# Nanobody variants against a Nitrososphaerota FAD synthase

Target, FAD synthase from Nitrososphaerota (possibly a single domain): MLKSSKRVILSSIYVSQIDGTNPIERIKEKTAWSDDQINSEIDDLIKNQFVNEDKKSLTESGRSSLKVVLAGGVFDIIHPGHIYTLNAAKELGDVLVVVVATDNTTVKMKKRQPLHSQEQRQELVNSLSMVDLCLIGQEEKKSI

Starting nanobody (both chains numbered sequentially): EVQLVESGGGLVQAGGSLRLSCVASGITDDLVFMAWYRQPPGNERDWVATILNDATKYADSVKGRFTVSRDNAKNTLYLQMNSLEPEDTATYYCWDIERNIWGQGTLVTVSS

Modelled complex:
Amino acid sequence: MLKSSKRVILSSIYVSQIDGTNPIERIKEKTAWSDDQINSEIDDLIKNQFVNEDKKSLTESGRSSLKVVLAGGVFDIIHPGHIYTLNAAKELGDVLVVVVATDNTTVKMKKRQPLHSQEQRQELVNSLSMVDLCLIGQEEKKSI
Amino acid sequence: EVQLVESGGGLVQAGGSLRLSCVASGITDDLVFMAWYRQPPGNERDWVATILNDATKYADSVKGRFTVSRDNAKNTLYLQMNSLEPEDTATYYCWDIERNIWGQGTLVTVSS
């Protein structure tokens, strides 16, 4: 199967398609590779039909080679337990997507207002090195 | 086969609102992982928003004004656009991330 270095490139392109970020900058951050090294690896992935010729999107084969792991939580005040759990989740796959609970859902679950807004929690969680993409969950559409 | 068709575009005055729809046909599964992109005239496609099940993320330029939602019973993805500005003028595309399928686009023009 694919080498782990090529999986980092594929996952970075995948995430960049979803959140509008630059895949080259993301790969540099994770690998410390030069532009030339990154472009050479991407060219190999194009030849093997994992990346499209635009260098910005994955083929069906490229996408199917990746495992996406989903984790969820409030993540109001990030502590070592969160870091341990997120690292463990990342080890299960190639892309870790984290969903943070909305402010309203947090109030219903925890019976208190979160210290940080859902947007702040999303920003903080998205800054963690093992987290590839952080989304905000949906509001509960009715109360019971 | 599987197709995505956007609709709801048109001409709207600045400050107005518009709701785009993206209807999926030829599928039996839910629309799980979807995105909205837009292409302003003469420019490249820009990411607008992403939805995974019920979880969302928005581009900074639309945050607070645009909302993505989904109706699985209708196999439809929505983009509610409020407080529209002339720079929101673009062709809007929905994208099924997992299937790597794009719609044909729907044009939104925001006049001053």
């Amino acid at each position: 199967m694919l080498k782990s270095s090529k999986r980092v490139i594929l996952s970075s392109i995948y995430v960049s398609q979803i959140d509008g970020t630059n895949p080259i900058e993301r790969i540099k951050e994770k690998t410390a590779w030069s532009d030339d090294q990154i472009n050479s690896e991407i060219d190999d992935l194009i030849k093997n039909q994992f990346v499209n010729e635009d260098k910005k999107s994955l083929t069906e084969s490229g996408r199917s080679s990746l495992k996406v792991v989903l984790a969820g939580g409030v993540f109001d005040i990030i502590h070592p337990g969160h870091i341990y759990t997120l690292n463990a989740a990342k080890e299960l796959g190639d892309v870790l997507v984290v969903v943070v609970a909305t402010d309203n859902t947090t109030v219903k679950m925890k019976k208190r207002q979160p210290l940080h807004s859902q947007e702040q929690r999303q920003e903080l969680v998205n800054s963690l090195s093992m987290v590839d993409l952080c989304l905000i969950g949906q509001e509960e559409k009715k109360s019971i | 086969e599987v197709q995505l068709v956007e609709s709801g575009g048109g001409l709207v005055q600045a400050g107005g609102s518009l709701r785009l729809s993206c209807v999926a046909s030829g599928i039996t599964d839910d629309l799980v992982f979807m995105a909205w992109y837009r292409q302003p005239p003469g420019n490249e496609r820009d990411w607008v928003a992403t939805i995974l099940n019920d979880a969302t993320k928005y581009a900074d330029s639309v945050k607070g004004r645009f909302t993505v939602s989904r109706d699985n019973a209708k196999n439809t993805l929505y983009l509610q656009m409020n407080s529209l500005e002339p720079e929101d003028t673009a062709t809007y595309y929905c994208w099924d991330i997992e299937r790597n399928i794009w719609g044909q686009g729907t044009l939104v023009t925001v006049s001053s």

All structures here were computed, and every effect on binding is a prediction drawn from them rather than a measurement.

## Variant 1: p.Leu52Phe + p.Asn100Gln

With these changes in CDR2 and CDR3, predicted binding was weaker than for the starting design, which remained the parent. The binder's Leu52 had rested against target Leu135, and its Asn100 had hydrogen-bonded to the backbone of target Leu58. Both side chains grew, but the variant could not be placed reliably, so neither could be singled out.

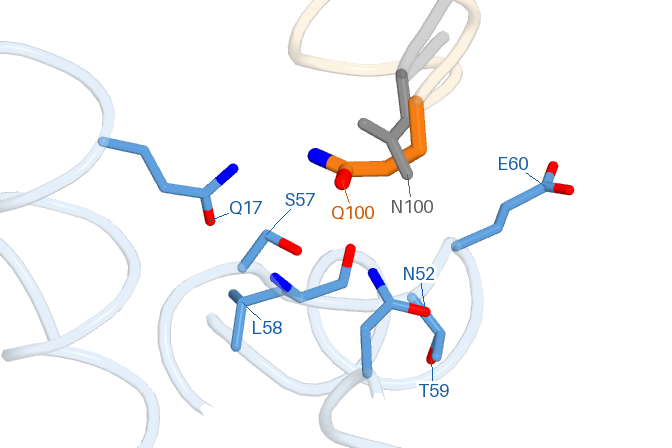
p.Asn100Gln near target Asn52, Ser57 and Leu58, with the old side chain gray, the new one orange and target residues blue. These views use one predicted model apiece and draw its polar contacts as dashes; some don't hold up in repeat predictions, and the text doesn't count them.

## Variant 2: p.Phe33Leu + p.Lys57Gln

Predicted binding became much stronger. In CDR1, Leu33 kept the contacts that phenylalanine had made with target Tyr14 and Ile18. In CDR2, Gln57 lay against target Leu135 as lysine had, and added a hydrogen bond to target Gln122. A neutral amide may suit this partly hydrophobic spot better than a charge, though the two changes were not separated.

Elsewhere, the binder's Val68 gained a backbone hydrogen bond to target Gln138, while its Trp47 and Asp54 stopped packing against target Ile18 and Gln138, respectively. Both changes were carried forward.

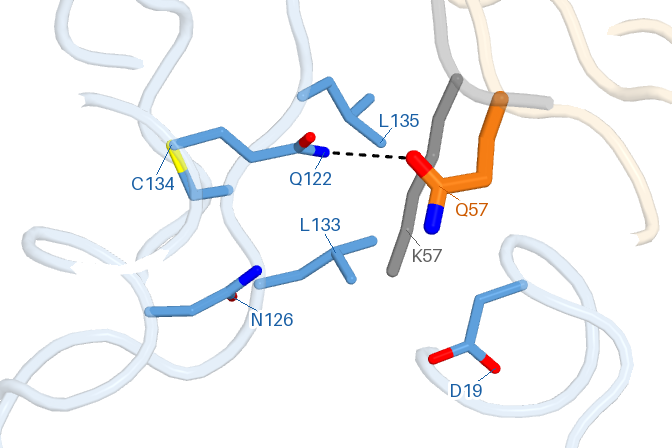
p.Lys57Gln with target Asp19, Gln122 and Leu135.

## Variant 3: p.Thr50Tyr + p.Trp95Tyr

This pair was far inferior to the parent by the score and was dropped. Thr50 in CDR2 had both touched target Ile18 and hydrogen-bonded to its backbone, while Trp95 in CDR3 had covered target Gln17 and Ser57. No dependable binding mode emerged. Tyrosine may have been too long to replace threonine against the helix, or too small to replace tryptophan.

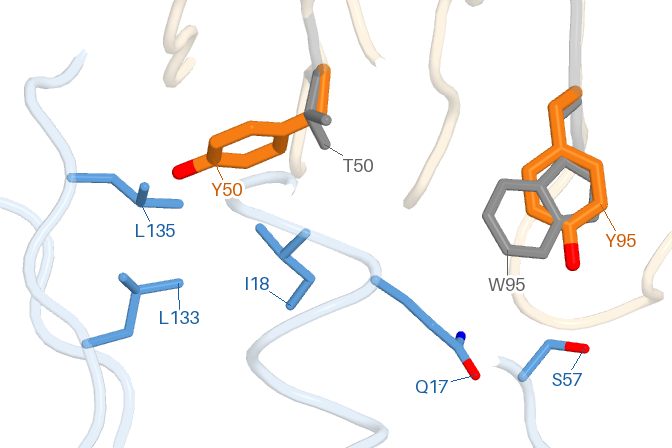
p.Thr50Tyr + p.Trp95Tyr laid onto the parent's pose, beside target Gln17, Ile18 and Ser57.

## Variant 4: p.Ile97Ala + p.Glu98Gln

These neighboring CDR3 changes gave stronger predicted binding and entered the parent. Ile97 had leaned on target Gln17, whereas Ala97 touched target Tyr14 and made backbone hydrogen bonds with Tyr14 and Arg63. Gln98 gave up glutamate's hydrogen bond to Tyr14 and salt bridge to Arg63, bonding to that arginine through the backbone instead. The smaller residue at 97 perhaps let the loop's main chain approach the target.

The binder also gained a Tyr37 hydrogen bond to the target Gln17 backbone, a Glu44 salt bridge to target Lys56 and Trp95 packing against Tyr14. It lost the Leu33 contact with Tyr14 and the hydrogen bonds newly made by Gln57 and Val68.

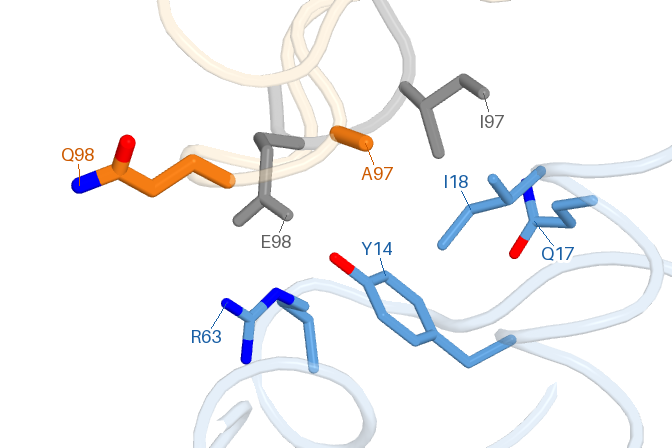
p.Ile97Ala + p.Glu98Gln with target Tyr14, Gln17 and Arg63.

## Variant 5: p.Asp29Phe + p.Asn100Val

Predicted binding was much weaker, and the parent stood. Asp29 in CDR1 had made no consistent contact, but Asn100 had hydrogen-bonded to the backbone of target Leu58 and Thr59 and touched Arg63. Valine has no side-chain donor or acceptor, a plausible cost here. With the variant's placement uncertain, an effect of Phe29 could not be excluded.

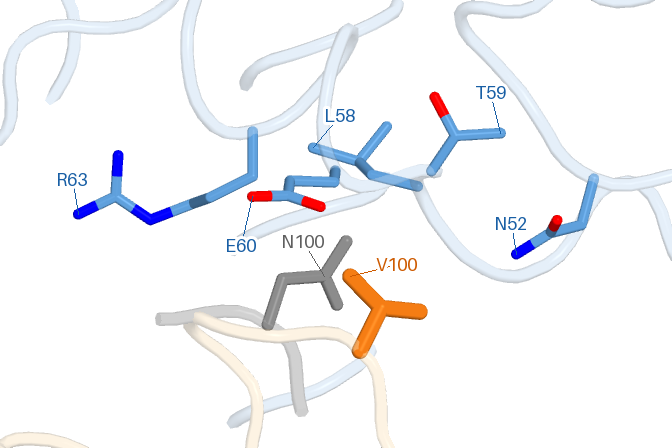
p.Asn100Val near target Leu58, Thr59 and Arg63.

## Variant 6: p.Leu31Glu + p.Asn100Val

By the score, this combination was inferior and was not kept. Leu31 in CDR1 had lacked a regular partner, whereas Glu31 formed a hydrogen bond to target Tyr14 and a salt bridge to target Arg63. Val100, however, only grazed the target around Leu58 and Thr59, where asparagine had bonded to the backbone. The binder's Trp95 also lost contact with target Tyr14 and Ile18, and Gln98 lost its backbone bond to Arg63. The CDR3 losses apparently outweighed the CDR1 gains.

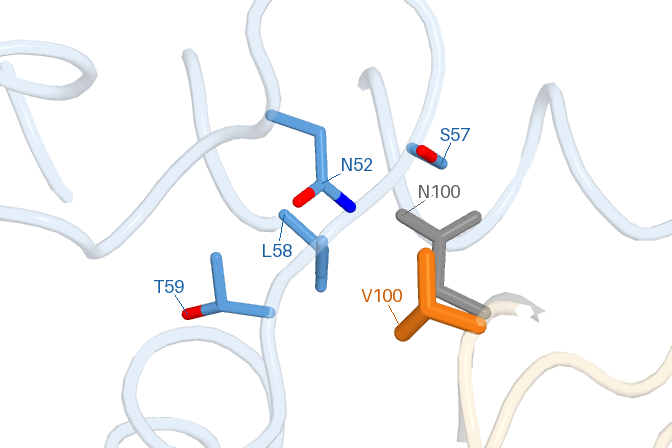
p.Asn100Val beside target Asn52, Ser57, Leu58 and Thr59, with the old binder laid onto the new pose.

## Variant 7: p.Leu31Glu + p.Arg99Ser

Stronger predicted binding made this variant the new parent. Glu31 again paired with target Arg63, and both hydrogen-bonded to and packed against Tyr14. Neither arginine nor serine at CDR3 position 99 made lasting contact, although removing a positive charge near Arg63 may have helped. Comparison with variant 6 suggested that Val100 had been the liability there, without isolating the benefit of Glu31.

The binder shifted on the target. Gln57 reached target Asp19 and recovered its bond to Gln122, and Gln98 met target Glu60. The framework gave up the Glu44 salt bridge and the hydrogen bonds from Tyr37 and Trp47 to the target backbone.

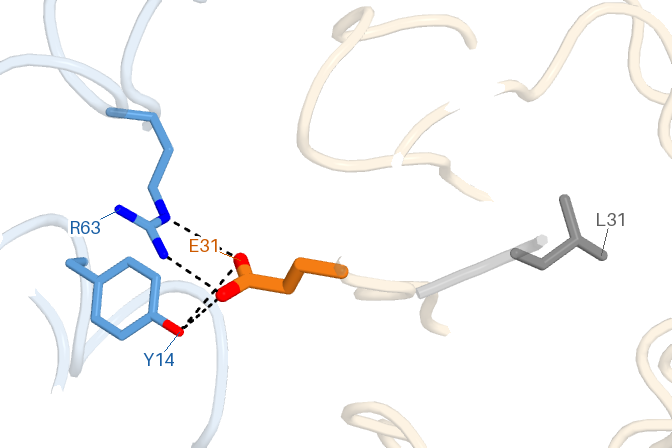
p.Leu31Glu with target Tyr14 and Arg63, the old binder laid onto the new pose.

## Variant 8: p.Glu31Asp + p.Gln98His

The outcome was weaker predicted binding, so the parent was retained. Asp31 kept the negative charge but lost target Tyr14 and scarcely reached Arg63, probably because it is one methylene shorter. His98 held no persistent contact, whereas glutamine had hydrogen-bonded to and lain against target Glu60. The binder's Asn100 also parted from target Asn52.

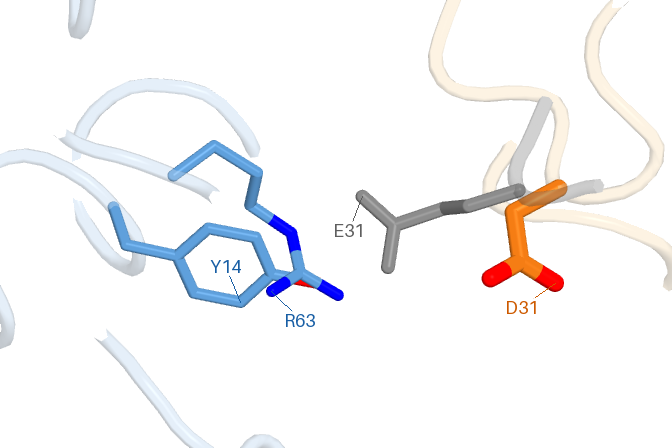
p.Glu31Asp with target Tyr14 and Arg63.

## Variant 9: p.Glu31Gln + p.Asp54Gln

Replacing these two acids left the variant far inferior by the score, and it was discarded. Glutamine has the reach of Glu31 but lacks the charge for its salt bridge to target Arg63. The binder's Asp54 in CDR2 had bonded to target Gln138 backbone to backbone, so any side-chain effect there may have acted through loop shape. No reliable complex was available to distinguish these explanations.

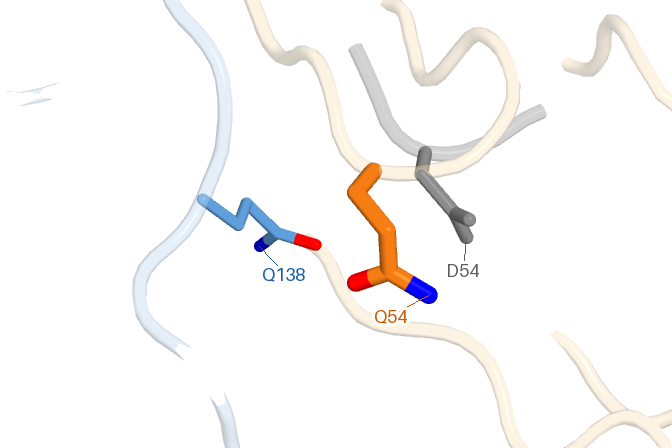
p.Asp54Gln beside target Gln138.

## Variant 10: p.Thr50Phe + p.Ala55Val

Both changes fell in CDR2, and predicted binding was far weaker than the parent's. Phenylalanine removed the hydroxyl of Thr50, which had bonded to the target Ile18 backbone. Valine added branching where Ala55 had nestled against target Val99 and Leu135. The position of the binder became uncertain, possibly through crowding at either site, and neither change was kept.

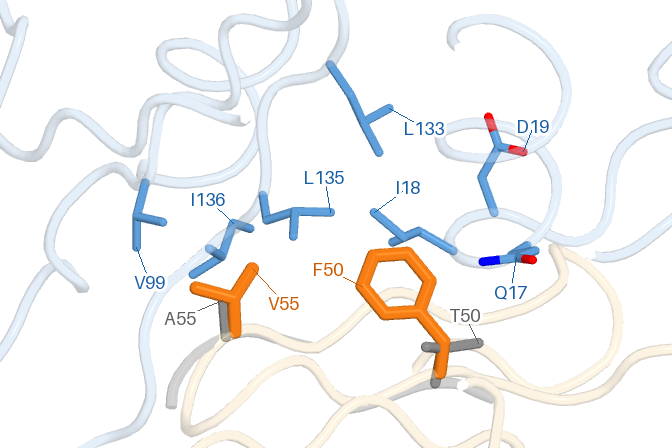
p.Thr50Phe + p.Ala55Val laid onto the parent's pose, near target Ile18, Val99 and Leu135.

## Variant 11: p.Ala55Met + p.Thr56Leu

The parent was far superior to this variant by the score and stayed in place. Ala55 had sat against target Val99 and Leu135, while Thr56 had paired its backbone with that of target Ile136. Such strand pairing needs a close approach, which larger side chains may have obstructed. The variant had no well-defined pose in which to check this.

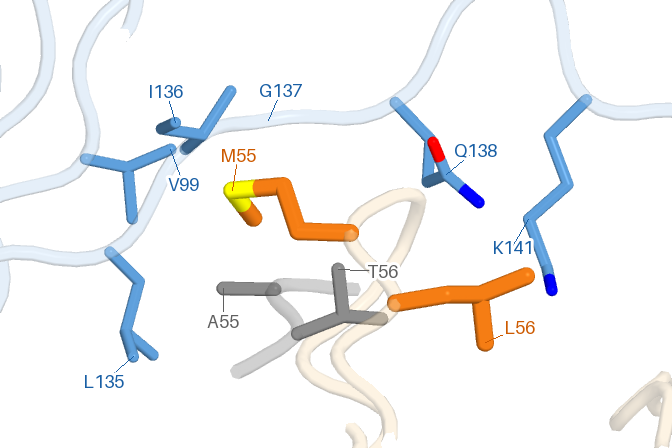
p.Ala55Met + p.Thr56Leu with target Val99, Leu135 and Ile136.

## Variant 12: p.Asp54Asn + p.Asn100Arg

Much weaker predicted binding ruled out this pair, which found no settled position on the target. In the parent, the binder's Asp54 had shared a backbone hydrogen bond with target Gln138, and its Asn100 had touched target Asn52. The first change removed a negative charge with little difference in shape, and the second added a long, positive side chain. Either charge or bulk could have mattered.

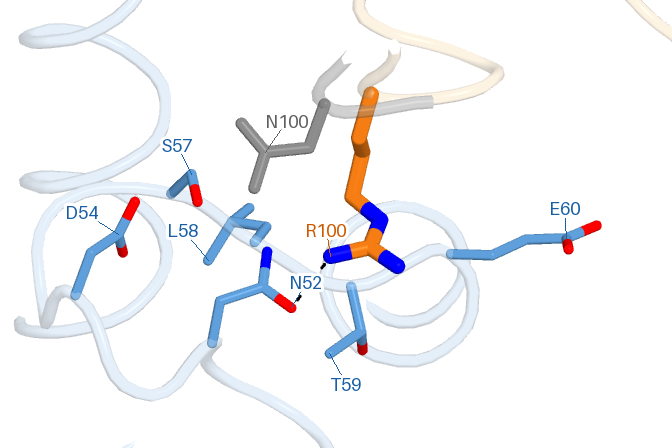
p.Asn100Arg near target Asn52, Asp54 and Ser57.

## Variant 13: p.Leu52Tyr + p.Ala97Gly

Predicted binding was essentially unchanged, and the parent was kept. Tyr52 preserved leucine's contact with target Leu135, extended to Tyr14, Ile18 and Leu70, and hydrogen-bonded to Tyr14. Gly97 brushed target Gln17, much as alanine had brushed Gln17 and Leu58.

The binder's Leu33 gained contact with Gln17, and its Asn100 traded target Asn52 for hydrogen bonds to target Asp54 and Ser57. Gln98 stopped packing against target Glu60. An aromatic ring could evidently fit at position 52, but the contacts did not explain why the broader interface brought no gain.

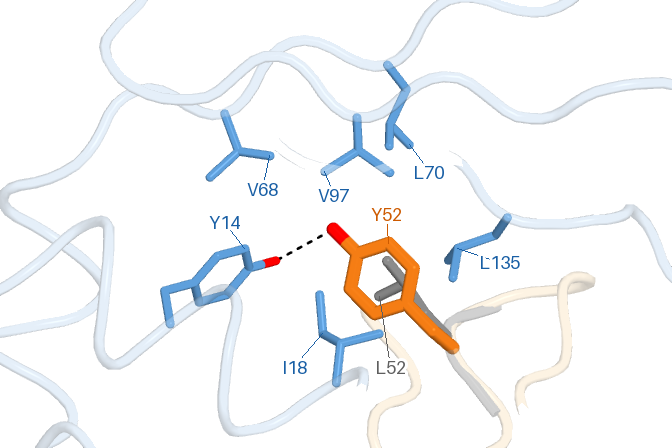
p.Leu52Tyr among target Tyr14, Ile18, Leu70 and Leu135.

## Variant 14: p.Leu52Gly + p.Asn100Thr

These changes made predicted binding much weaker and were not adopted. Without a side chain, Gly52 lost the hydrophobic contact with target Leu135. Thr100 lay against target Arg63, whereas asparagine had touched target Asn52.

The binder moved, and Gln98 no longer packed against target Glu60. The framework bonds of Tyr37, Glu44 and Trp47 that had disappeared in variant 7 returned, but apparently could not compensate.

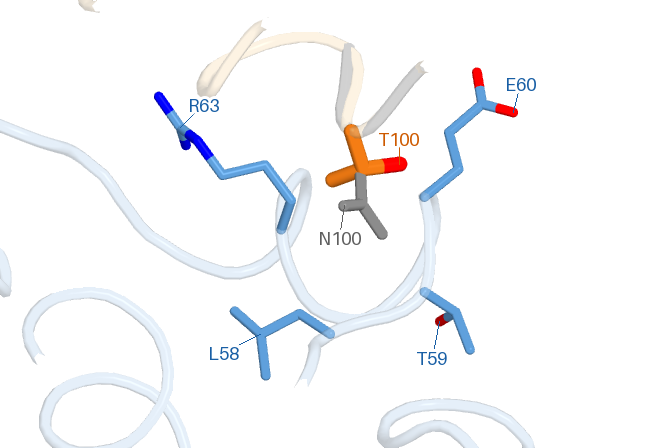
p.Asn100Thr near target Leu58, Glu60 and Arg63, with the old binder laid onto the new pose.

## Variant 15: p.Thr50Asn + p.Asn100Gly

This variant was greatly inferior by the score, leaving the parent as it was. Asparagine at 50 could still form hydrogen bonds in principle, but lacked threonine's shape and methyl group for fitting against target Ile18. Glycine at 100 removed the side chain that had met target Asn52 and may have loosened CDR3. The modelled complex was too uncertain to reveal new contacts.

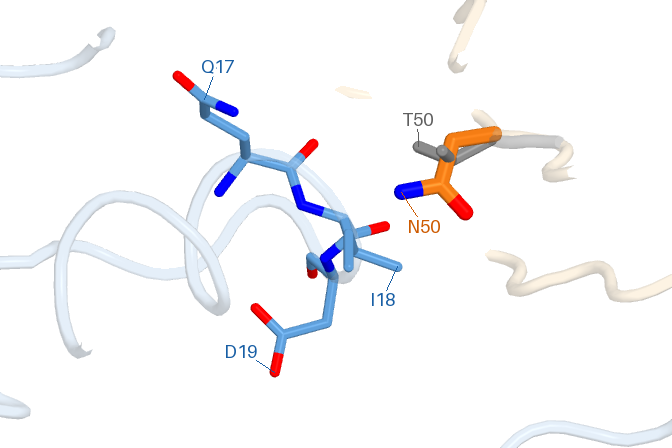
p.Thr50Asn laid onto the parent's pose, beside target Gln17, Ile18 and Asp19.

## Variant 16: p.Leu33Met + p.Gln57Ile

Predicted binding weakened sharply, and both changes were set aside. Leu33 had pressed against target Ile18, and Gln57 had touched target Asp19 and Leu135 while bonding to Gln122. Methionine remained hydrophobic, but isoleucine could not supply that hydrogen bond and put a nonpolar group near an acid. Position 57 therefore seemed the likelier cause, though no trustworthy pose supported this.

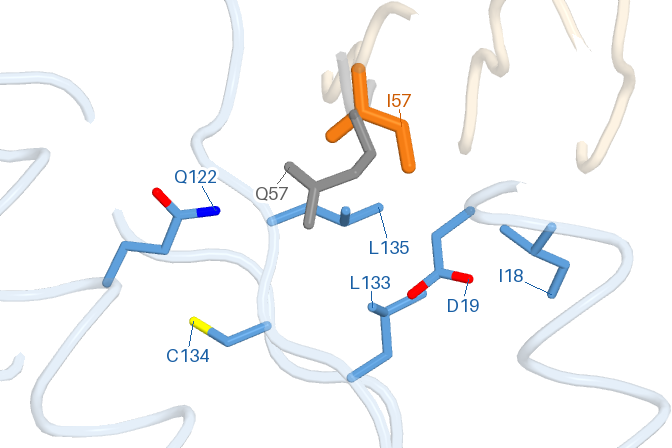
p.Gln57Ile with target Asp19, Gln122 and Leu135.

## Variant 17: p.Leu33Tyr + p.Thr50Ser

By the score, the result was far inferior to the parent, which was retained. Both original residues had packed against target Ile18, with Thr50 also bonding to its backbone. Serine kept a hydroxyl but lost the methyl group, and tyrosine brought a larger, more polar side chain. Together they may have spoiled the fit around Ile18, though the variant's orientation was unresolved.

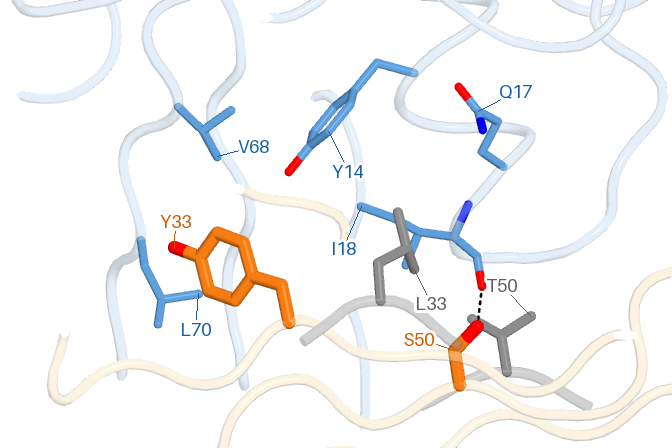
p.Leu33Tyr + p.Thr50Ser with target Tyr14, Gln17 and Ile18.

## Variant 18: p.Asp54His + p.Ala55His

Two adjacent histidines in CDR2 gave far weaker predicted binding and were not carried forward. They replaced the binder's Asp54, whose backbone had bonded to target Gln138, and Ala55, which had fitted against target Val99 and Leu135. No convincing pose was found. As with valine and methionine, extra bulk at 55 was a plausible cause, but it was never tested alone.

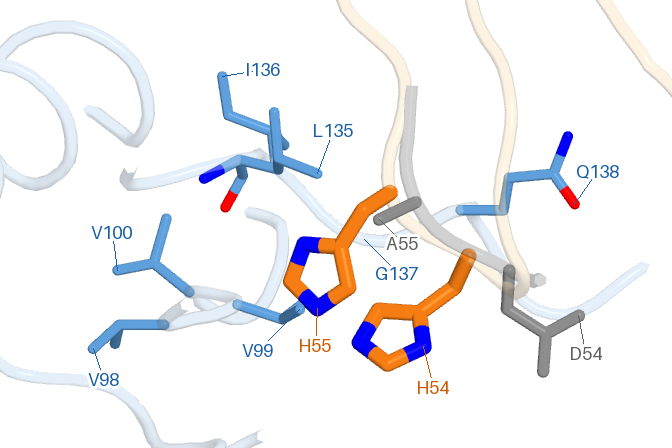
p.Asp54His + p.Ala55His laid onto the parent's pose, near target Val99, Leu135 and Gln138.

## The resulting design

Variant 7 was the best overall, with a confidently modelled interface and much stronger predicted binding than the start. It carried p.Leu31Glu + p.Phe33Leu + p.Lys57Gln + p.Ile97Ala + p.Glu98Gln + p.Arg99Ser.

Final sequence: EVQLVESGGGLVQAGGSLRLSCVASGITDDEVLMAWYRQPPGNERDWVATILNDATQYADSVKGRFTVSRDNAKNTLYLQMNSLEPEDTATYYCWDAQSNIWGQGTLVTVSS

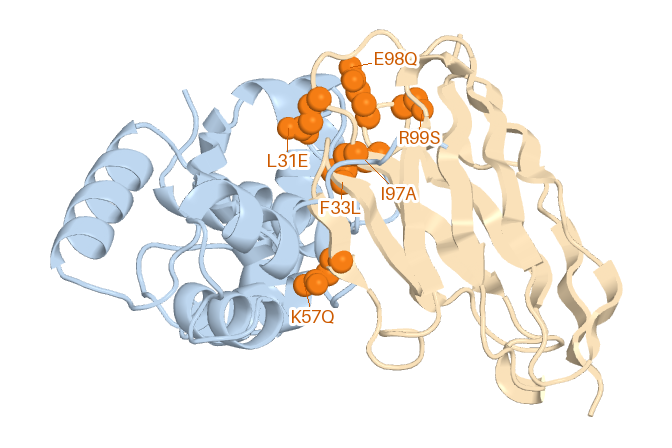
The whole final complex, with the target pale blue, the binder pale orange and side chains that differ from the start as orange spheres.

## What the predictions favored

Against the target's strands, the predictions favored a CDR2 that paired backbones through Asp54 and Thr56, with a small Ala55 against target Val99 and Leu135. Position 52 suited leucine or tolerated tyrosine, and Gln57 offered a neutral amide to target Gln122. Around target Gln17 to Gly20, the binder used Leu33, Trp47 and Trp95 for packing, and Thr50 for both packing and a hydrogen bond.

Target Tyr14 and Arg63 were best served by a long acid at binder position 31. CDR3 did best with a small residue at 97, serine at 99, Gln98 facing target Glu60 and asparagine at 100.

The predictions disfavored variants that replaced Thr50 or Asn100, enlarged Ala55, shortened or neutralized Glu31, removed the side chain at 52 or made position 57 nonpolar. Because all changes came in pairs, these preferences remained inferences.